Substitutions in a minibinder against Spt5

The target was transcription elongation factor Spt5 from Nitrososphaerota.

Target sequence: MSQADKKFQIFAIRTTVGQEKNVARLLSNRIDTEAGDIASIFILPMLKGYVFIEGVDKDRIALLTQGMMHVKSRPITAVSIDELKQHIVERPVIETINEGEMVEVIAGPLKGVTGKVLRIDRQKNSVTIELTESIYPLPISVPARQLRPIRQQQETR

Starting binder sequence: PRTLAVELALATIPLMRRTGDPRLKPTVYPFPRRPFPGETEEEREEDLQRARRLQAEMDRLAEELRRAQ

The predicted pose of the binder on its target:
């Protein structure tokens, strides 16, 4: 495969806890911005001992870390954006949904169904909804991240 | 947008506001990158500018939250 056709991925680099910003700074100094194969370096405070690089090639990332202080000798691994988003996003989604609000299921086996929020379980990150398309009210529980609020179009501001 | 730093900033800002915790702010170092497949130079520059603006917004929000504590 051509290098020009490779997609950007997220690669995780293990570091000494507390040294993440130092490693990011050292990496920044080594990056050849003319190559354009690194889009960002980022640190998530909830994931200590990691520095993440958005790049195209694991082997080129490994070369950047070669001989660098505070970088562990662990393999560099690709991680999915969905995995990282779970550490950040799941709580914001559940917090933007209110009881009585209309929602749509956007993933999972119930994709495409709509309903009204009856109950929000913030401990389990799940939402109980009443399906609007059924003449018989059937409450079901759905993981919050599978839901999206439906905009209200009936009120004028 | 396509840059993952933008996606992470968009996910983080509501969480910081809801929790009131400025320590949740990710640290992001964006770099000039080659275009994604099918991306124009104008679209790439707009994505880079958006990433910088979102990082600045997260920085301002974190400062506001620290002062409120």
């Amino acid at each position: 495969m051509s290098q020009a056709d490779k997609k950007f991925q997220i690669f995780a680099i293990r570091t000494t806890v507390g040294q993440e910003k130092n490693v990011a700074r050292l990496l920044s100094n080594r990056i050849d911005t003319e190559a354009g194969d690194i889009a960002s370096i980022f640190i998530l405070p909830m994931l200590k001992g990691y520095v993440f690089i958005e790049g195209v090639d694991k082997d080129r990332i490994a070369l950047l870390t070669q001989g660098m202080m505070h970088v562990k000798s662990r393999p560099i691994t690709a991680v999915s954006i969905d995995e990282l988003k779970q550490h950040i996003v799941e709580r914001p989604v559940i917090e933007t949904i209110n009881e009585g609000e209309m929602v749509e299921v956007i993933a999972g086996p119930l994709k495409g169904v709509t309903g009204k929020v009856l109950r929000i379980d913030r401990q389990k990150n799940s939402v109980t909804i009443e399906l609007t398309e059924s003449i018989y009210p059937l409450p079901i529980s759905v993981p919050a991240r599978q839901l999206r609020p439906i905009r209200q179009q009936q009120e004028t501001r | 947008p396509r840059t993952l730093a933008v996606e992470l900033a968009l996910a983080t800002i509501p969480l910081m506001r809801r929790t009131g915790d400025p320590r949740l702010k990710p640290t992001v170092y964006p770099f000039p990158r080659r275009p994604f497949p099918g991306e124009t130079e104008e679209e790439r520059e707009e994505d880079l500018q958006r990433a910088r603006r979102l990082q600045a917004e997260m920085d301002r929000l974190a400062e506001e939250l620290r002062r409120a504590q």

All structures were computed rather than measured, as was every judgment of whether a change strengthened, weakened or preserved binding.

The R34I substitution was predicted to be neutral for affinity. In a binder loop, Arg34 had rested against the target's Phe8 and Gly36 and hydrogen bonded to the backbone of Gln3. Isoleucine lost the Gln3 bond but kept the packing and a main-chain bond to Gly36, suggesting that the lost bond was dispensable. The starting design remained the running best.

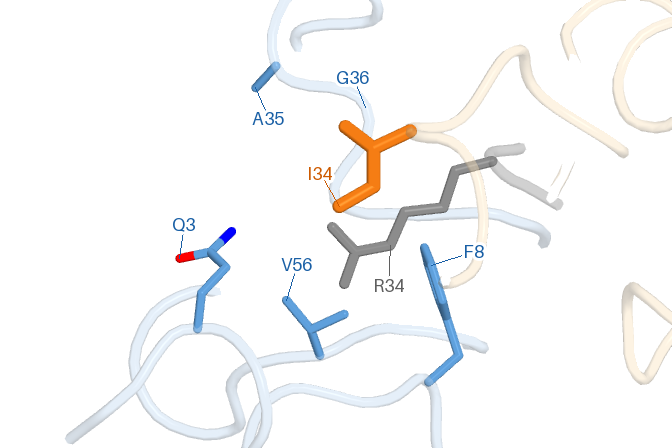
R34I, with the old side chain in gray, the new one in orange, and target residues including Gln3, Phe8 and Gly36 in blue. Each close-up shows one of several predicted models, with close polar atoms joined by dashes; the text follows the consensus of the predictions, so the two can differ.

With R23L, binding was expected to stay level with the running best. Arginine and leucine both only grazed the target's Pro45 from this loop position, so the added hydrophobicity probably had little to act on.

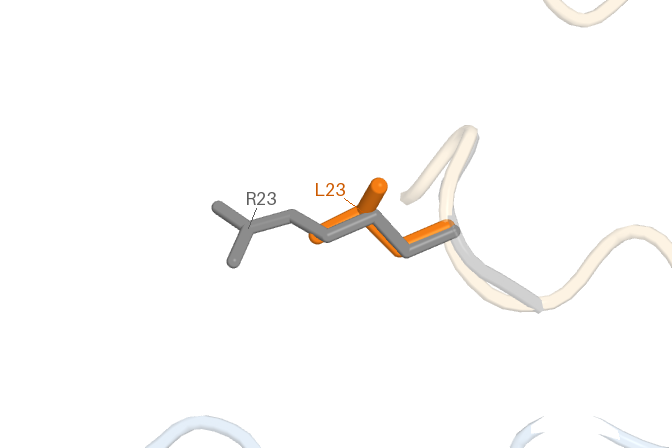
R23L, with the old binder overlaid on the new pose.

After R33H, the binder was predicted to bind more loosely. Histidine lay against the target's Phe8 and Ala39, as the loop arginine had. Elsewhere, binder Leu4 lost its backbone hydrogen bond to target Glu54, while binder Glu7 and Pro37 gained packing. These mixed changes did not clearly explain the decline.

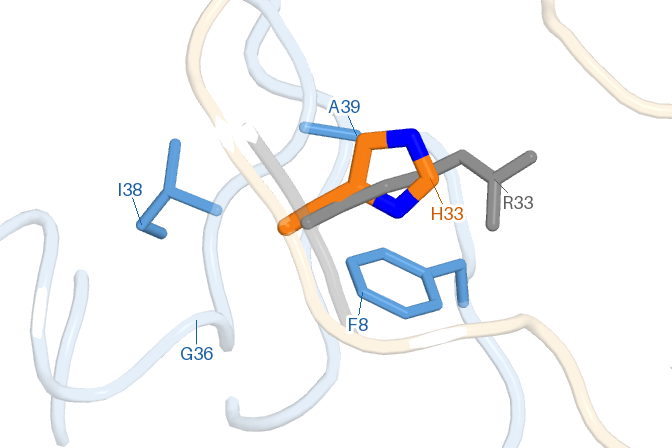
R33H beside target Phe8, Gly36, Ile38 and Ala39.

For the R2H mutant, the computed verdict was neutral. Neither side chain made a lasting contact with the target from this loop near the binder's N-terminus.

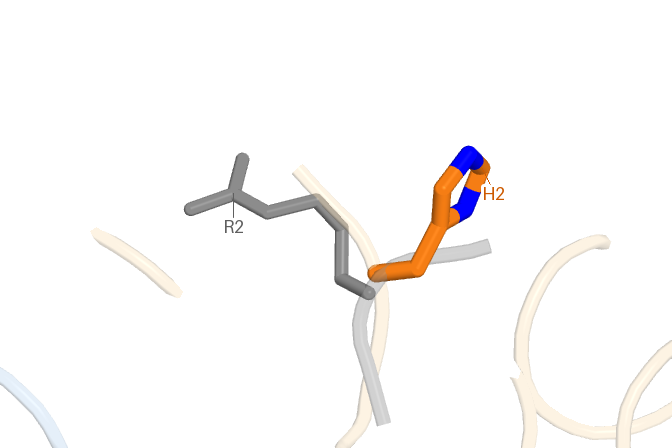
R2H, with no target residue near enough to draw.

Per the model, L8E probably impaired recognition of the target severely. Leu8, in the binder's first helix, had nestled against the target's Phe42 and Ile81. The mutant could not be placed reliably, so its contacts were unknown. A likely cause was the cost of stripping water from a charged carboxylate to set it against a hydrophobic patch.

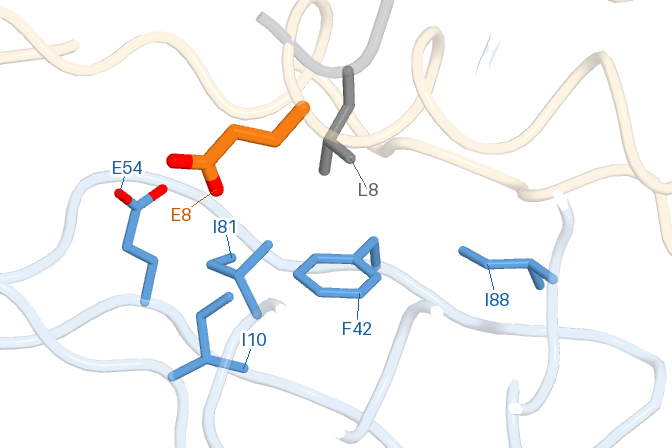
L8E with target Ile10, Phe42, Glu54, Ile81 and Ile88.

The L15W substitution left predicted affinity about the same. Leu15, further along that helix, had leaned on the target's Ile88, whereas tryptophan met Val89, Val93 and Ile106. One hydrophobic contact surface seemed to have been traded for another of similar worth.

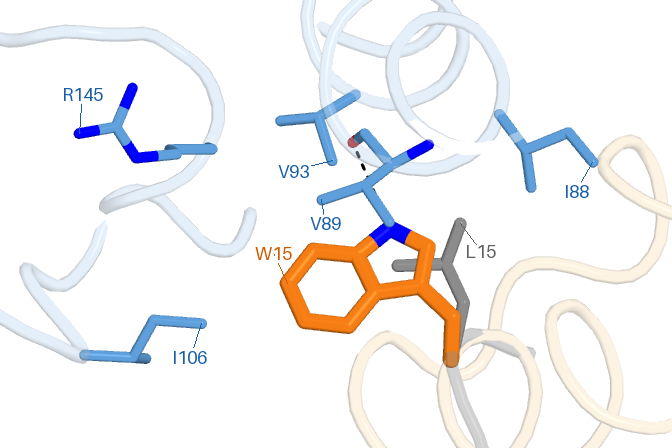
L15W with target Ile88, Val89, Val93 and Ile106.

The P32I mutant was expected to match the running best. The loop proline had sat against the target's Thr33, while isoleucine only brushed Thr33, Gly36 and Ile38. Neither that packing nor the rigid proline ring appeared essential.

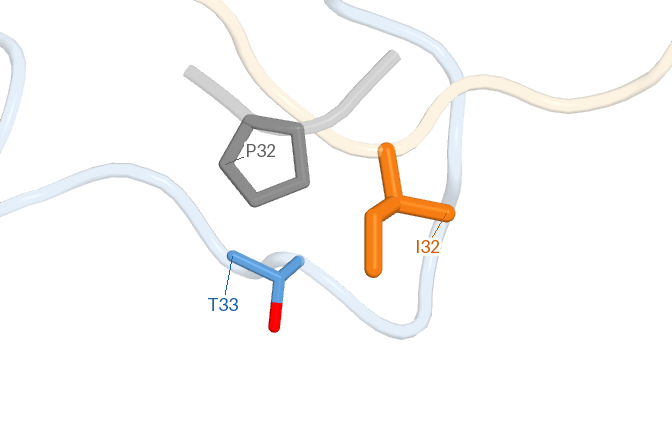
P32I beside target Thr33.

After T27I, the modelled binder likely bound as before. This strand residue kept its main-chain hydrogen bond to the target's Ile43, while its packing moved from Ile43 to Lys21. Target Lys85 lost its salt bridge to binder Glu7 but gained contact with binder Ala11. The preserved backbone pairing may have mattered more than the side chain.

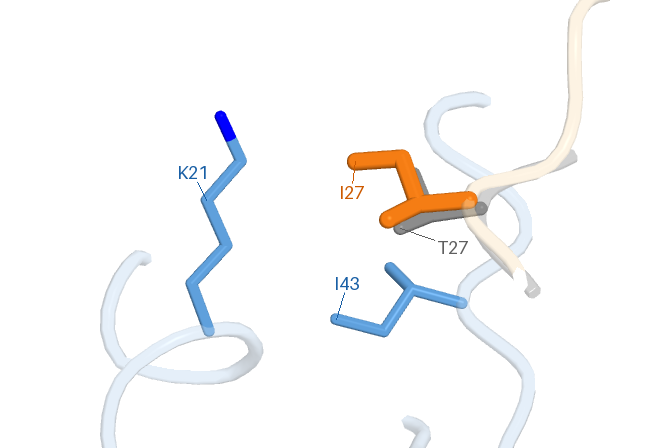
T27I with target Lys21 and Ile43.

The verdict on Y29F was no change in predicted binding. On the binder's strand, phenylalanine retained tyrosine's contacts with target Ala24 and Ile41, including the backbone bond to Ile41, and also reached Arg25. The hydroxyl therefore seemed unnecessary.

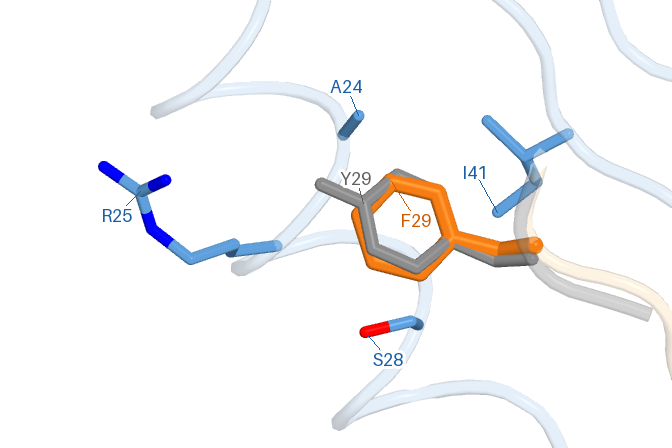
Y29F with target Ala24, Arg25, Ser28 and Ile41.

According to the model, R2Y probably left recognition intact. Like arginine and histidine, tyrosine found no stable partner on the target. A new hydrogen bond from binder Arg18 to the backbone of target Val89 brought no evident benefit.

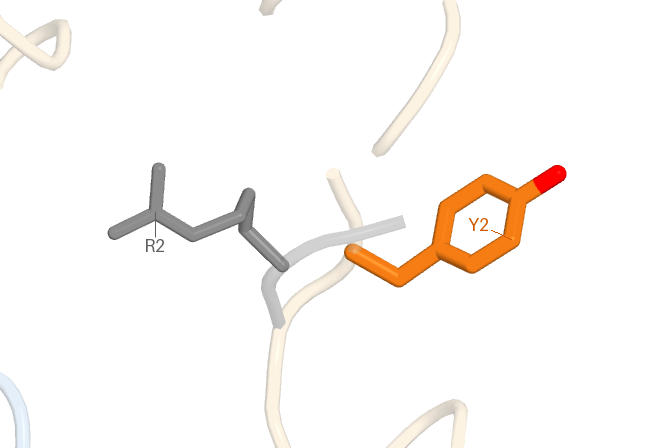
R2Y, with the old binder overlaid on the new pose.

The L24I substitution was neutral with respect to computed affinity. The loop leucine had skimmed the target's Pro45 and Met46, and isoleucine settled against Pro92 instead, apparently too modest an exchange to matter.

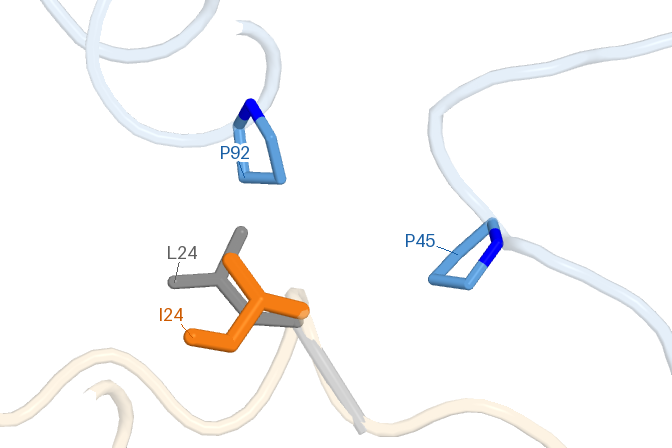
L24I with target Pro45 and Pro92.

With P37E, binding was expected to hold steady. Neither proline nor glutamate engaged the target consistently from this loop, so the new charge presumably faced solvent. Binder Thr19 picked up a contact with target Thr96, but the starting design was still the running best.

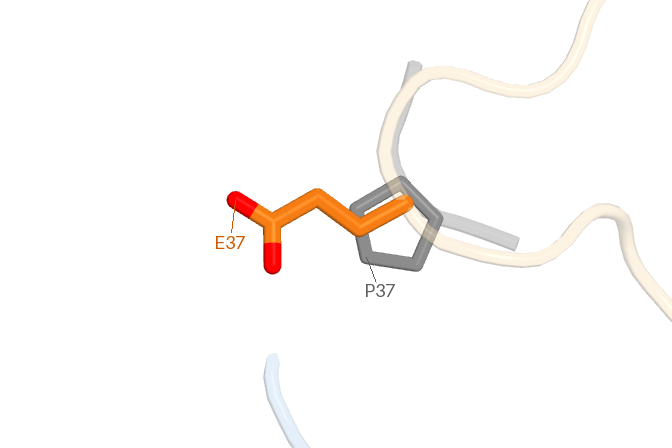
P37E, with the old binder overlaid on the new pose.

After L4A, the binder was predicted to bind tighter. Leu4, early in the first helix, had pressed against the target's Ile10, Glu54 and Ile81. Alanine kept the backbone hydrogen bond to Glu54 and touched Phe42. Binder Glu7 also gained packing against target Ile81, though that had occurred in mutants that did not improve. The smaller side chain may have let the helix seat more comfortably. L4A was carried forward as the running best.

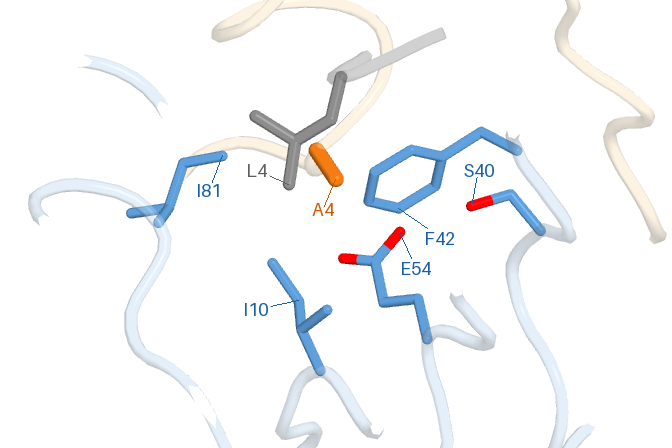
L4A with target Ile10, Phe42, Glu54 and Ile81.

For F31Y, added to L4A, the computed verdict was neutral. The binder's loop residue Phe31 had occupied a site lined by target Ser28, Ile31 and Ile38 through Ile41, with a main-chain bond to Ala39. Tyrosine preserved all this and added a hydrogen bond to Ser28, which perhaps only repaid the cost of taking its hydroxyl out of water.

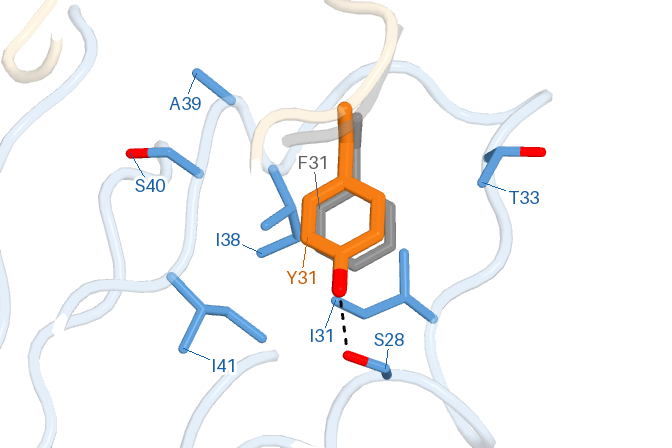
F31Y among target Ser28, Ile31, Ile38, Ala39 and Ile41.

Per the model, T27D probably preserved recognition. Aspartate kept threonine's backbone bond and packing with the target's Ile43 and formed a salt bridge to Lys21. Ion pairs near solvent often yield little net energy, which could explain why a charged residue here, like a hydrophobic one, offered no advantage.

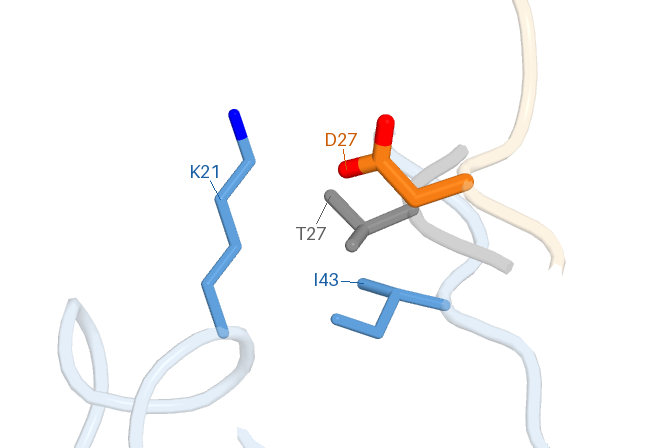
T27D with target Lys21 and Ile43.

The T12M substitution made no appreciable difference to predicted affinity. Thr12, in the first helix, had scarcely reached the target's Ile88, while the longer methionine lay against both Ile88 and Met46. The contacts did not explain why this extra packing brought no gain.

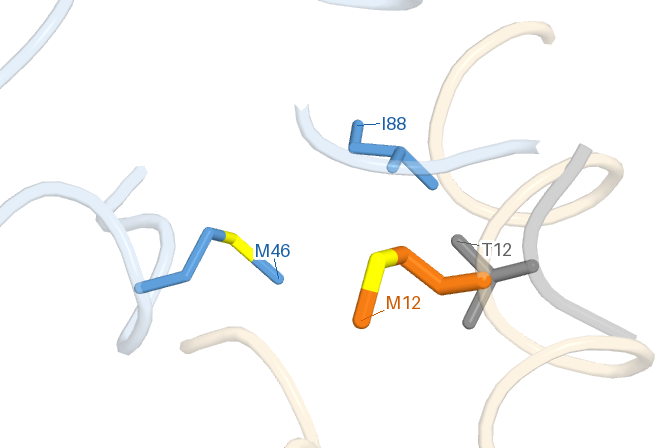
T12M with target Met46 and Ile88.

With K25I, binding was expected to decrease relative to the running best. Both side chains made only glancing contact with the target's Pro45 from this loop. Elsewhere, binder Leu8 lost contact with target Leu44 and binder Arg23 approached the like-charged target Arg91, although binder Arg18 and Thr19 gained contacts with target Glu90. The penalty may thus have been indirect, arising from a shift in how the binder sat.

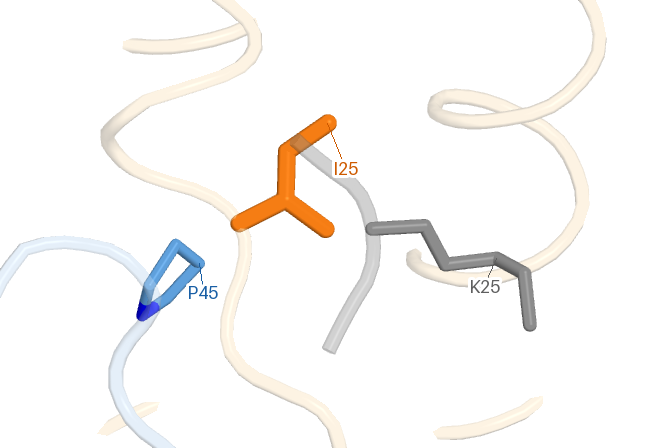
K25I beside target Pro45.

After P26M, the modelled binder likely bound tighter. Pro26, in the loop just before the strand, had only skirted the target's Ile43, Leu44 and Pro45. Methionine packed against Phe42 and Leu44, and its flexible, nonpolar chain plausibly filled space that proline could not reach. The helix contacts shifted too: binder Ala4 left target Phe42, binder Leu8 exchanged target Leu44 for Leu84 and Lys85, and binder Glu7 added packing against Lys85. P26M joined L4A in the running best.

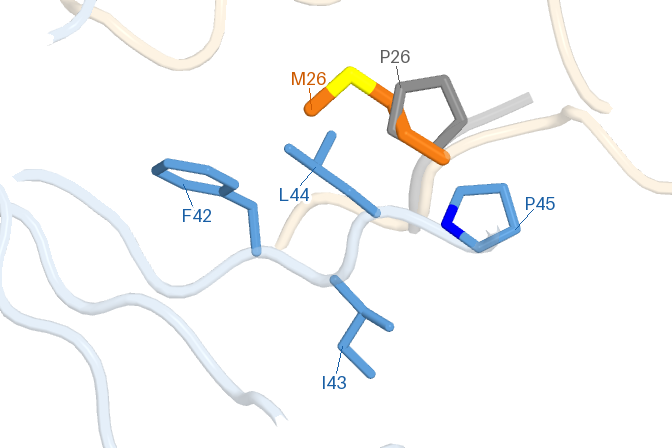
P26M with target Phe42, Ile43, Leu44 and Pro45.

The F31L mutant was judged neutral for predicted binding. Leucine kept the main-chain bond to the target's Ala39 and the packing against Ile31 and Ile38, but gave up the ring's other contacts. Those retained features, shared by all three residues tried here, may have been the ones that counted. The substitution was not kept.

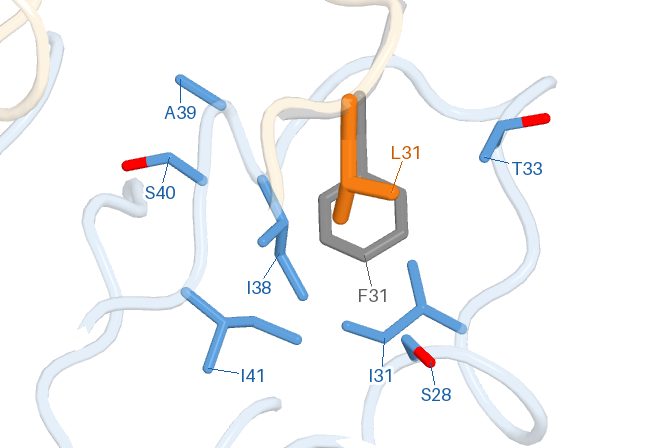
F31L among target Ser28, Ile31, Ile38, Ala39 and Ile41.

The best design overall carried L4A and P26M, was predicted to bind far better than the start, and had a confidently modelled interface.

Final binder sequence: PRTAAVELALATIPLMRRTGDPRLKMTVYPFPRRPFPGETEEEREEDLQRARRLQAEMDRLAEELRRAQ

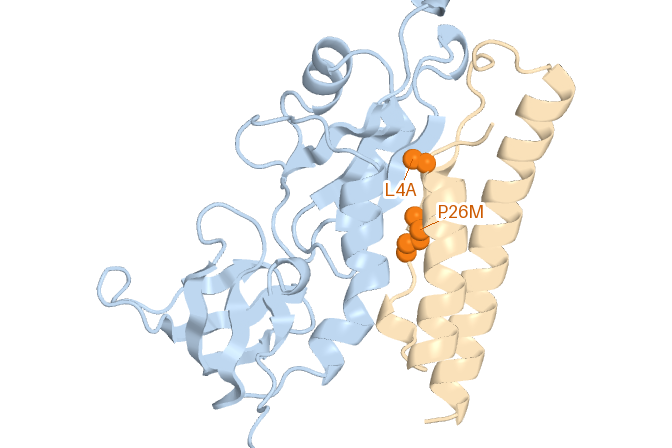
The final complex, with the target in pale blue, the binder in pale orange, and the L4A and P26M side chains as orange spheres.

Taken together, the predictions favored well-fitted nonpolar side chains over the target surface formed by Ile10, Phe42, Leu44, Ile81 and Ile88. On the binder, that meant a small residue such as alanine at position 4, a hydrophobic one such as leucine at 8, and a longer, flexible one such as methionine at 26. Position 15 accepted leucine or tryptophan.

The rest of the modelled interface relied largely on main-chain hydrogen bonds from binder positions 27, 29, 31 and 34 to target Ile43, Ile41, Ala39 and Gly36, respectively. With those intact, position 27 tolerated polar, acidic or hydrophobic side chains, 29 took tyrosine or phenylalanine, 31 took an aromatic residue or leucine, and 34 took arginine or isoleucine. Extra polar contacts to target Lys21 or Ser28 earned nothing evident, nor did changes at binder positions 2, 23 and 37. The predictions favored keeping the binder's Lys25 over isoleucine and Arg33 over histidine and, above all, avoiding a negative charge at position 8.